Biochemist: This site on transmembrane protein 229B mixes aromatic rings with acidic and amide side chains, across helices and loops. How does a nanobody cover the greasy parts without stranding the polar groups?

The target sequence: MASAEPLTALSRWYLYAIHGYFCEVMFTAAWEFVVNLNWKFPGVTSVWALFIYGTSILIVERMYLRLRGRCPLLLRCLIYTLWTYLWEFTTGFILRQFNACPWDYSQFDFDFMGLITLEYAVPWFCGALIMEQFIIRNTLRLRFDKDAEPGEPSGALALANGHVKTD

The starting nanobody: QVQLVESGGGSVQAGGSLRLSCAASGYTYSIGAIAWFRQAPGKGDERVAVIGIRNGKTNYADSVKGRFTISQDNAKNTVYLQMNSLKPEDTALYYCASKYYFTPYNYYPNWGQGTQVTVSS

Here is the predicted structure of the unmutated complex.
Amino acid sequence: MASAEPLTALSRWYLYAIHGYFCEVMFTAAWEFVVNLNWKFPGVTSVWALFIYGTSILIVERMYLRLRGRCPLLLRCLIYTLWTYLWEFTTGFILRQFNACPWDYSQFDFDFMGLITLEYAVPWFCGALIMEQFIIRNTLRLRFDKDAEPGEPSGALALANGHVKTD
Amino acid sequence: QVQLVESGGGSVQAGGSLRLSCAASGYTYSIGAIAWFRQAPGKGDERVAVIGIRNGKTNYADSVKGRFTISQDNAKNTVYLQMNSLKPEDTALYYCASKYYFTPYNYYPNWGQGTQVTVSS
């Protein structure tokens, strides 16, 4: 009768989605600051980005679980980068049919149809590294303690220590 | 900061031509693309044309292909929209906007105030 259970796929999808969304806001805000010295740090993203990142990173999680014992880290991140390009192109193409694609790379030298661009290979690679090493690995470690009230210490911790501070 | 000032709007008969100008000033190194938008009464904004400042690539809305031409003069930091074979449905407030070089989003942080174009039947 285990009291701790792993997060569902939906819960992991949500965590991945909000982290991707957050990183995009941070990236666009940092760029606005660096370029225009805008201390208001306005960031920009799209609600579509929430679903695109959530789904993309959930797939990267599955690739991570299959590859972590068979491929070195750098090769895995390259694979994730290629997946990211495929997913970005596919989702962007679909959204463009509804005049809803929020991005456009047509100003870049090495773009393809304005939907993907080689200039972003390094950012995607670094993003994949961060997502695997911090977000995916930590998300897979998370457990719900279904027997404890929210905010109460787990029974196992309380039993093991007897006098440890409980929050 | 990047500042954009439009000029060249006015009234013209159907079939006529106008050339709009968008002069950029300030920190123009940050500009990756300049686009022309229009807003007709009761309609949403439409991106009419866009030009990548560094590579010269252009894209046009289907409604204006073959009639409008976007171009640039980097010595003057100015982008032009040549509008030929104008139709009454081209009547709108035309404004230019700029986006940053490295950002992928259709986010235009800098906008001009707009210039009215009116096409009479």
């Amino acid at each position: 009768m285990a009291s701790a259970e792993p997060l569902t796929a939906l819960s992991r999808w949500y965590l991945y989605a909000i982290h991707g969304y957050f990183c995009e806001v941070m990236f666009t805000a940092a760029w606005e600051f660096v370029v225009n010295l805008n201390w208001k740090f306005p960031g920009v993203t799209s609600v579509w980005a929430l679903f695109i990142y959530g789904t993309s990173i959930l797939i990267v999680e599955r690739m991570y679980l299959r590859l972590r014992g068979r491929c070195p880290l750098l090769l895995r991140c390259l694979i994730y980068t290629l997946w990211t390009y495929l997913w970005e192109f596919t989702t962007g193409f679909i959204l463009r049919q509804f005049n809803a694609c929020p991005w456009d790379y047509s100003q870049f030298d090495f773009d393809f149809m304005g939907l993907i661009t080689l200039e972003y290979a390094v950012p995607w690679f670094c993003g994949a590294l961060i997502m695997e090493q911090f977000i995916i690995r930590n998300t897979l470690r998370l457990r719900f303690d279904k027997d404890a009230e929210p905010g109460e210490p787990s029974g196992a911790l309380a039993l093991a220590n007897g006098h440890v501070k409980t929050d | 900061q990047v500042q954009l000032v439009e000029s060249g709007g006015g009234s013209v008969q159907a079939g006529g031509s106008l050339r709009l100008s968008c002069a950029a000033s300030g920190y123009t190194y940050s500009i990756g693309a300049i686009a022309w938008f229009r807003q007709a009464p009761g309609k949403g904004d439409e991106r009419v044309a866009v030009i990548g400042i560094r590579n010269g690539k252009t894209n046009y809305a289907d409604s204006v292909k073959g009639r409008f031409t976007i171009s640039q003069d980097n010595a003057k930091n100015t982008v032009y929209l040549q509008m030929n074979s104008l139709k009454p449905e081209d009547t709108a407030l035309y404004y230019c906007a700029s986006k940053y070089y490295f950002t992928p989003y259709n986010y235009y942080p800098n906008w001009g105030q707009g210039t009215q174009v009116t096409v009479s039947s």

Structural biologist: All the structures and binding changes here are computed predictions, not observations. Numbering runs sequentially along each chain, without an antibody scheme.

Biochemist: Each design builds on the best so far. What verdict would you give N55I in the binder's CDR2 with K99S in CDR3?

Structural biologist: Unfavourable; predicted binding goes down. Binder N55 hydrogen-bonds to the backbone of target Q107 and F108, and binder K99 rests against that Q107. An isoleucine side chain cannot make such bonds, but the new pose is too uncertain to read, and neither substitution can be blamed alone.

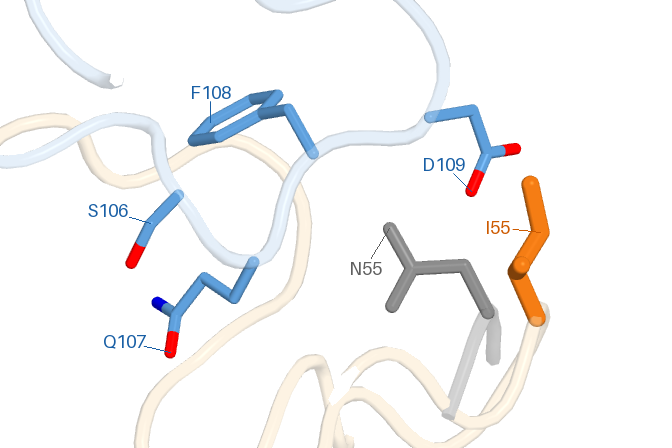
N55I near target Q107 and F108, with the old side chain gray, the new one orange and target residues blue. The close-ups each come from a single predicted structure, whose polar contacts are dashed; a bond that most other predictions lack is treated as absent in the text.

Biochemist: If we introduce P109A in CDR3, should the binder improve?

Structural biologist: No, expect no meaningful change. Proline and alanine both just graze target E32. Several CDR3 contacts with target Q107 disappear at no apparent cost.

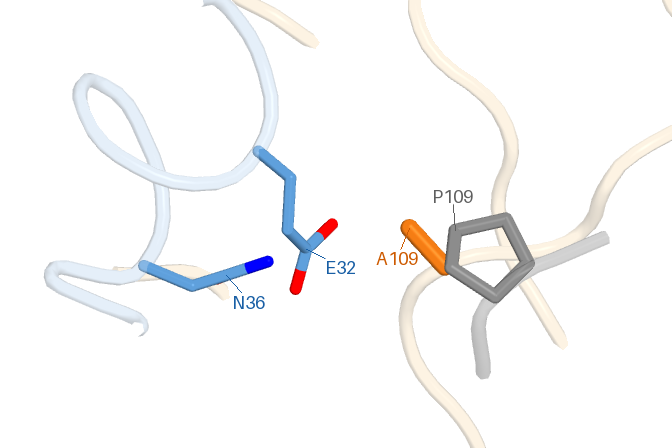
P109A near target E32 and N36.

Biochemist: Any binding benefit from F102S, Y105T and P109I, all in CDR3?

Structural biologist: No predicted benefit, no harm. Binder F102 lies against target F27, W31, Y120 and P123; serine retains only W31. Threonine trades the tyrosine's contacts with target E24 and P102 for V44, and isoleucine finds no lasting partner. Binder N106 gains target W103, but the contacts don't explain why so much loss is tolerated.

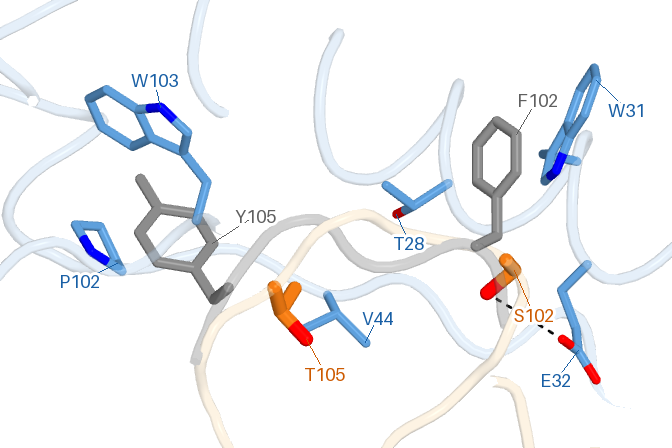
F102S and Y105T near target W31, V44 and P102, with the old binder laid onto the new pose.

Biochemist: Should I expect Y101W with Y107E, in the same loop, to boost binding?

Structural biologist: No, expect no change. Binder position 101 exchanges a backbone hydrogen bond to target Q107 for packing against target F108. Glutamate touches target V44 as tyrosine does, so that contact seems not to need a ring.

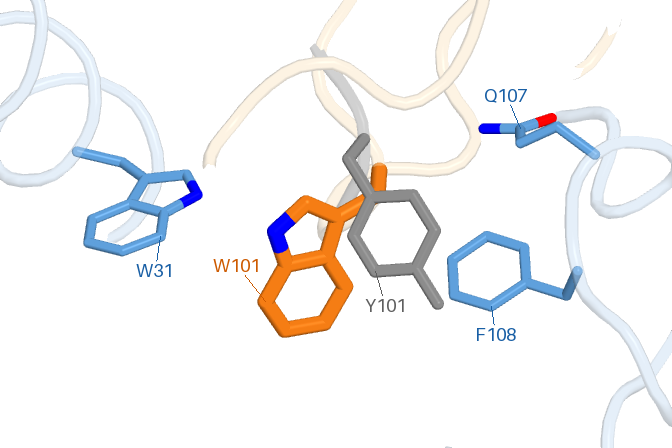
Y101W near target W31, Q107 and F108.

Biochemist: How do N55G in CDR2 and N106Y in CDR3 affect the favourability of binding?

Structural biologist: It is predicted to be unaffected. Glycine gives up the hydrogen bonds to target Q107 and F108. Tyrosine keeps the backbone bond to target P102 and adds packing against target W103 and D104, so loss and gain may cancel.

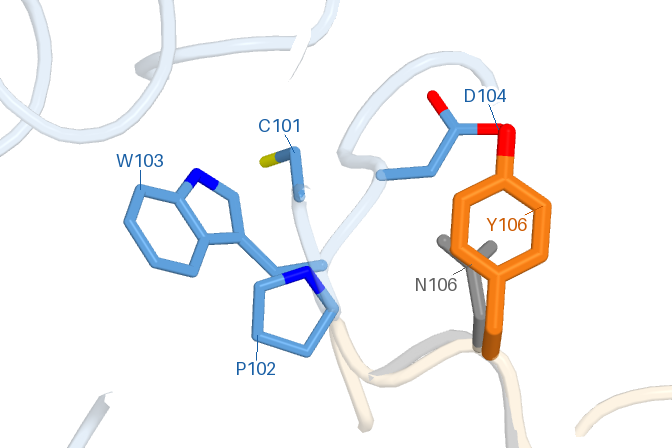
N106Y near target P102, W103 and D104.

Biochemist: I'm thinking about Y100N with F102Y in CDR3. Worth it?

Structural biologist: Not for binding; no change is expected. Asparagine preserves the hydrogen bonds to target E32 and N36 but loses the ring's packing along that helix. Binder Y102 still meets target W31 and Y120, exchanging F27 and P123 for F108. The starting nanobody remains the best design so far.

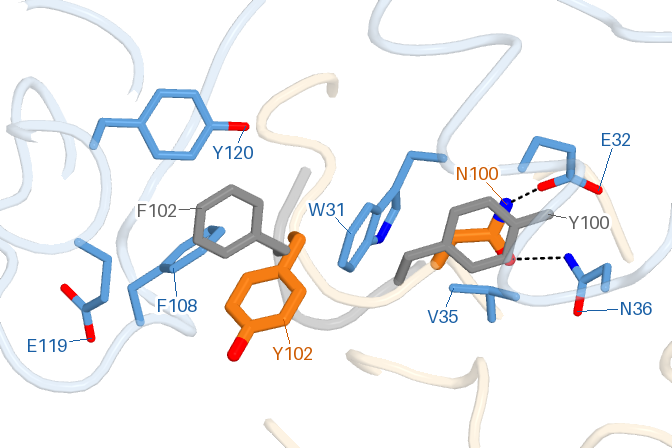
Y100N and F102Y near target W31, E32, N36 and F108.

Biochemist: What is your verdict on F102L with N106D?

Structural biologist: Favourable; predicted binding goes up, and both carry forward. Leucine leaves the phenylalanine's packing partners for target F108, keeping the backbone hydrogen bond to target Y120. Aspartate loses the backbone bond to target P102. Elsewhere, binder K57 bonds to the backbone of target F108, and binder Y105 reaches target T28. The loops may sit better, though neither substitution is tested alone.

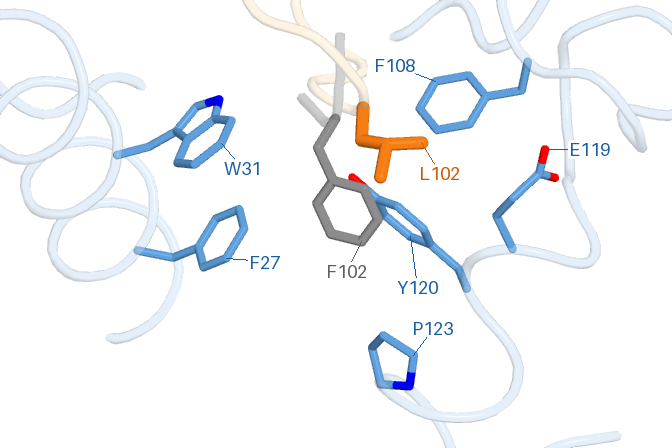
F102L near target F27, W31, F108 and Y120.

Biochemist: If we add T103S and D106Y in CDR3, should we expect improvement?

Structural biologist: No, expect much the same binding. Threonine and serine both merely brush the target. Tyrosine restores the backbone bond to target P102, lies against W103 and D104, and hydrogen-bonds to the latter. More contacts need not mean better predicted binding.

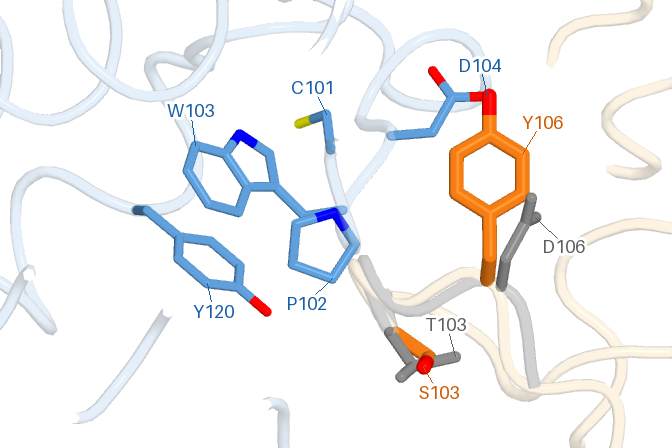
T103S and D106Y near target P102, W103, D104 and Y120.

Biochemist: Any benefit from G52P in CDR2?

Structural biologist: Neither benefit nor harm is predicted. Proline presses against target Q107, which glycine hardly reaches, but binder K57 loses its bond to target F108, perhaps offsetting that gain.

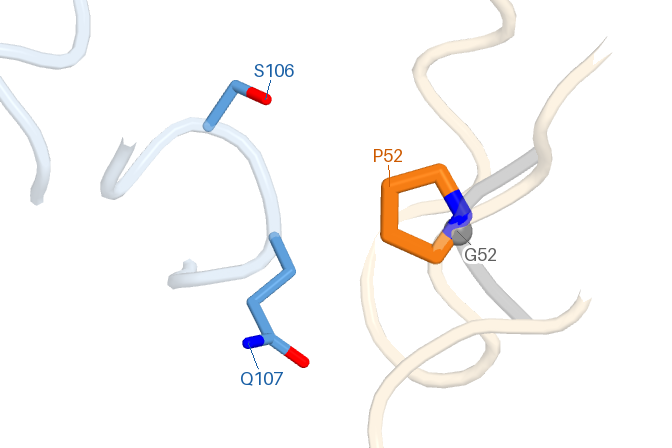
G52P near target S106 and Q107.

Biochemist: Should N59F in CDR2 with Y101K in CDR3 boost binding?

Structural biologist: No, expect no change. Two glancing contacts firm up: phenylalanine settles against target S106, and the lysine's backbone bonds to target W31. Meanwhile binder L102 slips off target F108. Neither substitution is kept.

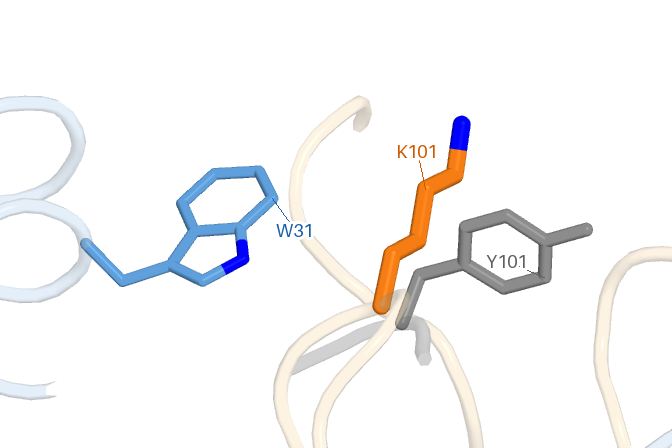
Y101K near target W31.

Biochemist: What do Y100F and P109H do to the favourability of binding?

Structural biologist: It stays level in the predictions. Without the hydroxyl, binder position 100 loses its hydrogen bond to target E32, and the ring shifts from target W31 and V35 toward N36. Histidine, like proline, only skims target E32.

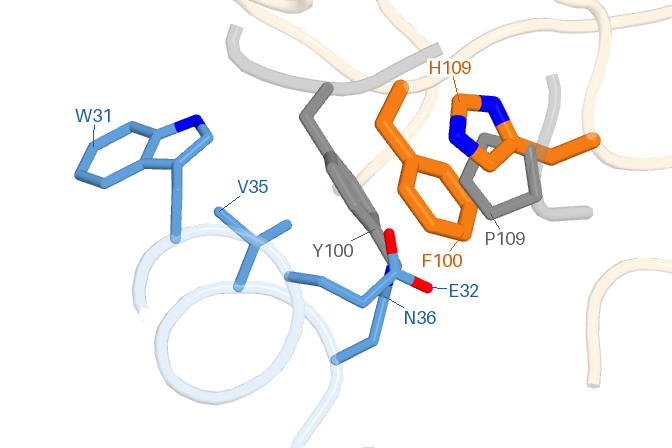
Y100F and P109H near target W31, E32, V35 and N36.

Biochemist: Is G32S in CDR1 with P104K in CDR3 worth it?

Structural biologist: Not for binding; no change is expected. Serine loses glycine's faint touch on target Q107. Lysine keeps proline's contacts with target D104, Y105 and Y120, adding W103 and a salt bridge to E24. The cost of stripping water from a charge among aromatic rings may cancel that attraction.

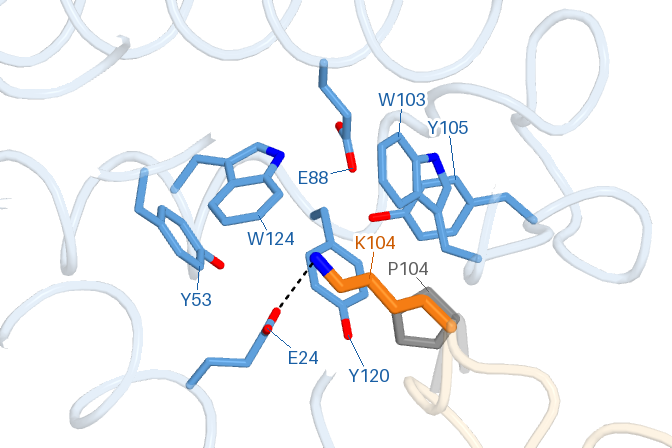
P104K near target E24, W103, Y105 and Y120.

Biochemist: What verdict would you give Y105M in the binder's CDR3?

Structural biologist: Favourable; computed binding goes up, making this the best design so far. Tyrosine hydrogen-bonds to target E24 and touches T28 and T45; methionine keeps only T45, while binder K99 gains a bond to the backbone of target D104. This lone substitution earns the credit, possibly because a flexible, unbranched side chain lets the loop settle.

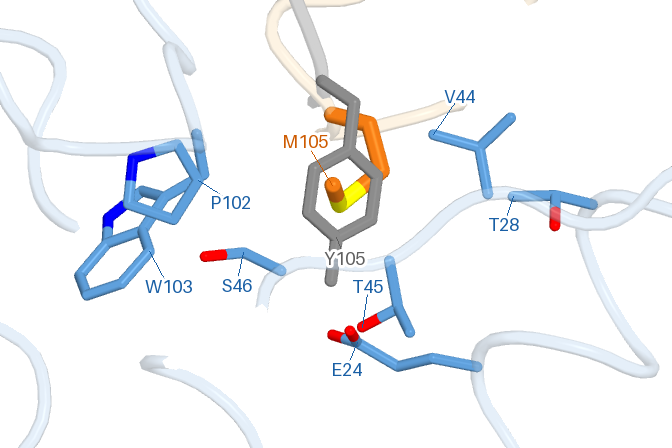
Y105M near target E24, T28 and T45.

Biochemist: If we restore asparagine with D106N, should the binder improve?

Structural biologist: No, expect no meaningful change. Binder D106 now has the backbone bond to target P102 and sits against target W103 and the like-charged D104. Asparagine keeps those contacts without the charge, so any repulsion seems minor. Aspartate stays.

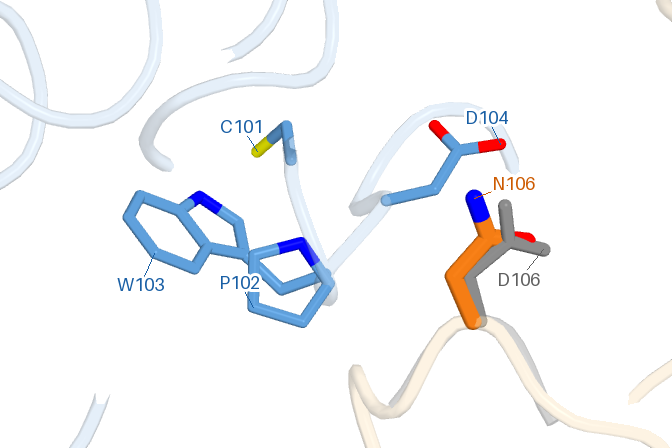
D106N near target P102, W103 and D104.

Biochemist: Any binding benefit from P104H with P109N?

Structural biologist: Yes, a predicted benefit, and both are kept. Histidine gives up proline's backbone bond to target D104, but hydrogen-bonds to target E24, Y105 and, through its backbone, Y120, and extends the packing to target W124. A polar ring plausibly suits this acidic, aromatic pocket. Binder position 109 still only grazes target E32, though its share cannot be separated.

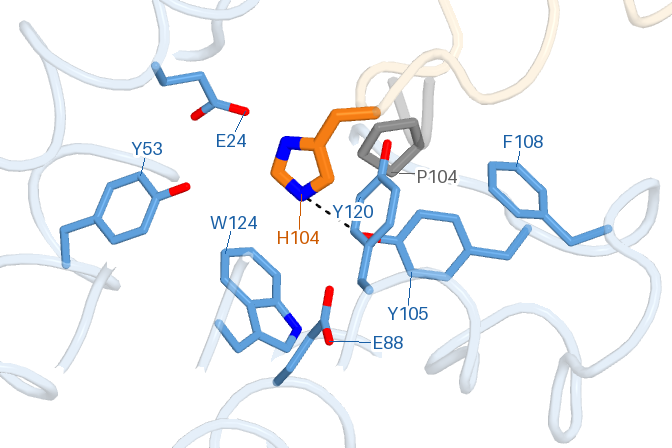
P104H near target E24, Y105, Y120 and W124.

Biochemist: Should I expect a boost from S30T in CDR1 with Y100T and Y107N in CDR3?

Structural biologist: Yes, a boost is predicted, and all three carry forward. Binder T30 keeps serine's contact with target V35 and adds a hydrogen bond to target N36. Binder T100 retains the bonds to target E32 and N36 but vacates W31, which binder L102 now reaches. Binder N107 still touches target V44. Smaller side chains at 100 and 107 may allow a closer fit, but the gain belongs to the trio.

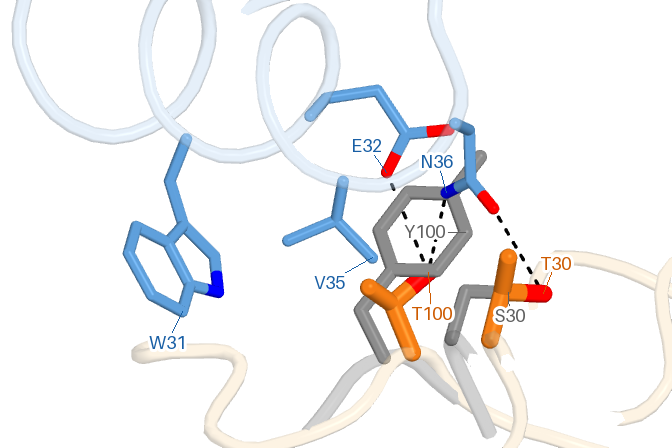
S30T and Y100T near target W31, E32, V35 and N36.

Biochemist: Which design is best overall?

Structural biologist: That one, which is predicted to bind far better than the start, with a confidently modelled interface. It carries S30T, Y100T, F102L, P104H, Y105M, N106D, Y107N and P109N.

Its sequence: QVQLVESGGGSVQAGGSLRLSCAASGYTYTIGAIAWFRQAPGKGDERVAVIGIRNGKTNYADSVKGRFTISQDNAKNTVYLQMNSLKPEDTALYYCASKTYLTHMDNYNNWGQGTQVTVSS

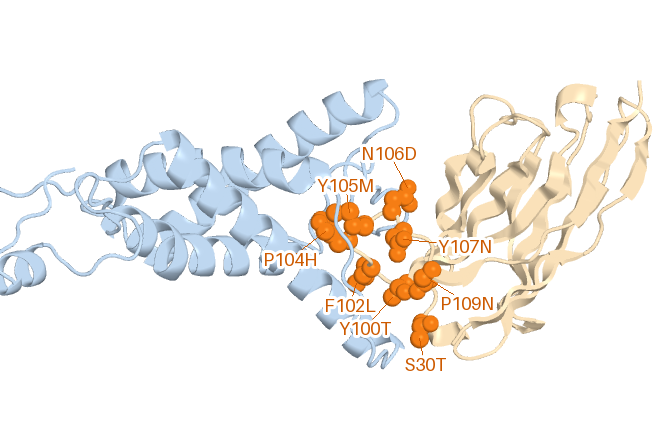
The whole final complex, with the target pale blue, the binder pale orange and side chains that differ from the start as orange spheres.

Biochemist: So what does this target want from a binder?

Structural biologist: The predictions favour an interface led by CDR3, with polar and greasy groups each matched to their surroundings. Small hydrogen-bonding side chains at binder positions 30 and 100 face the helix bearing target E32, V35 and N36. Leucine at 102 meets target W31 and F108. Histidine at 104 bonds to target E24 amid aromatic rings, and flexible methionine at 105 lies against target V44 and T45. Of these preferences, only methionine's is isolated; the rest come from combinations.

They also favour keeping CDR2 polar, with binder N55, K57 and N59 engaging the target loop from Q107 to D111. Binder positions 106 and 109 tolerate varied side chains. Avoid pairing N55I with K99S, and don't count on an extra ring or salt bridge, since added contacts here often leave predicted binding flat.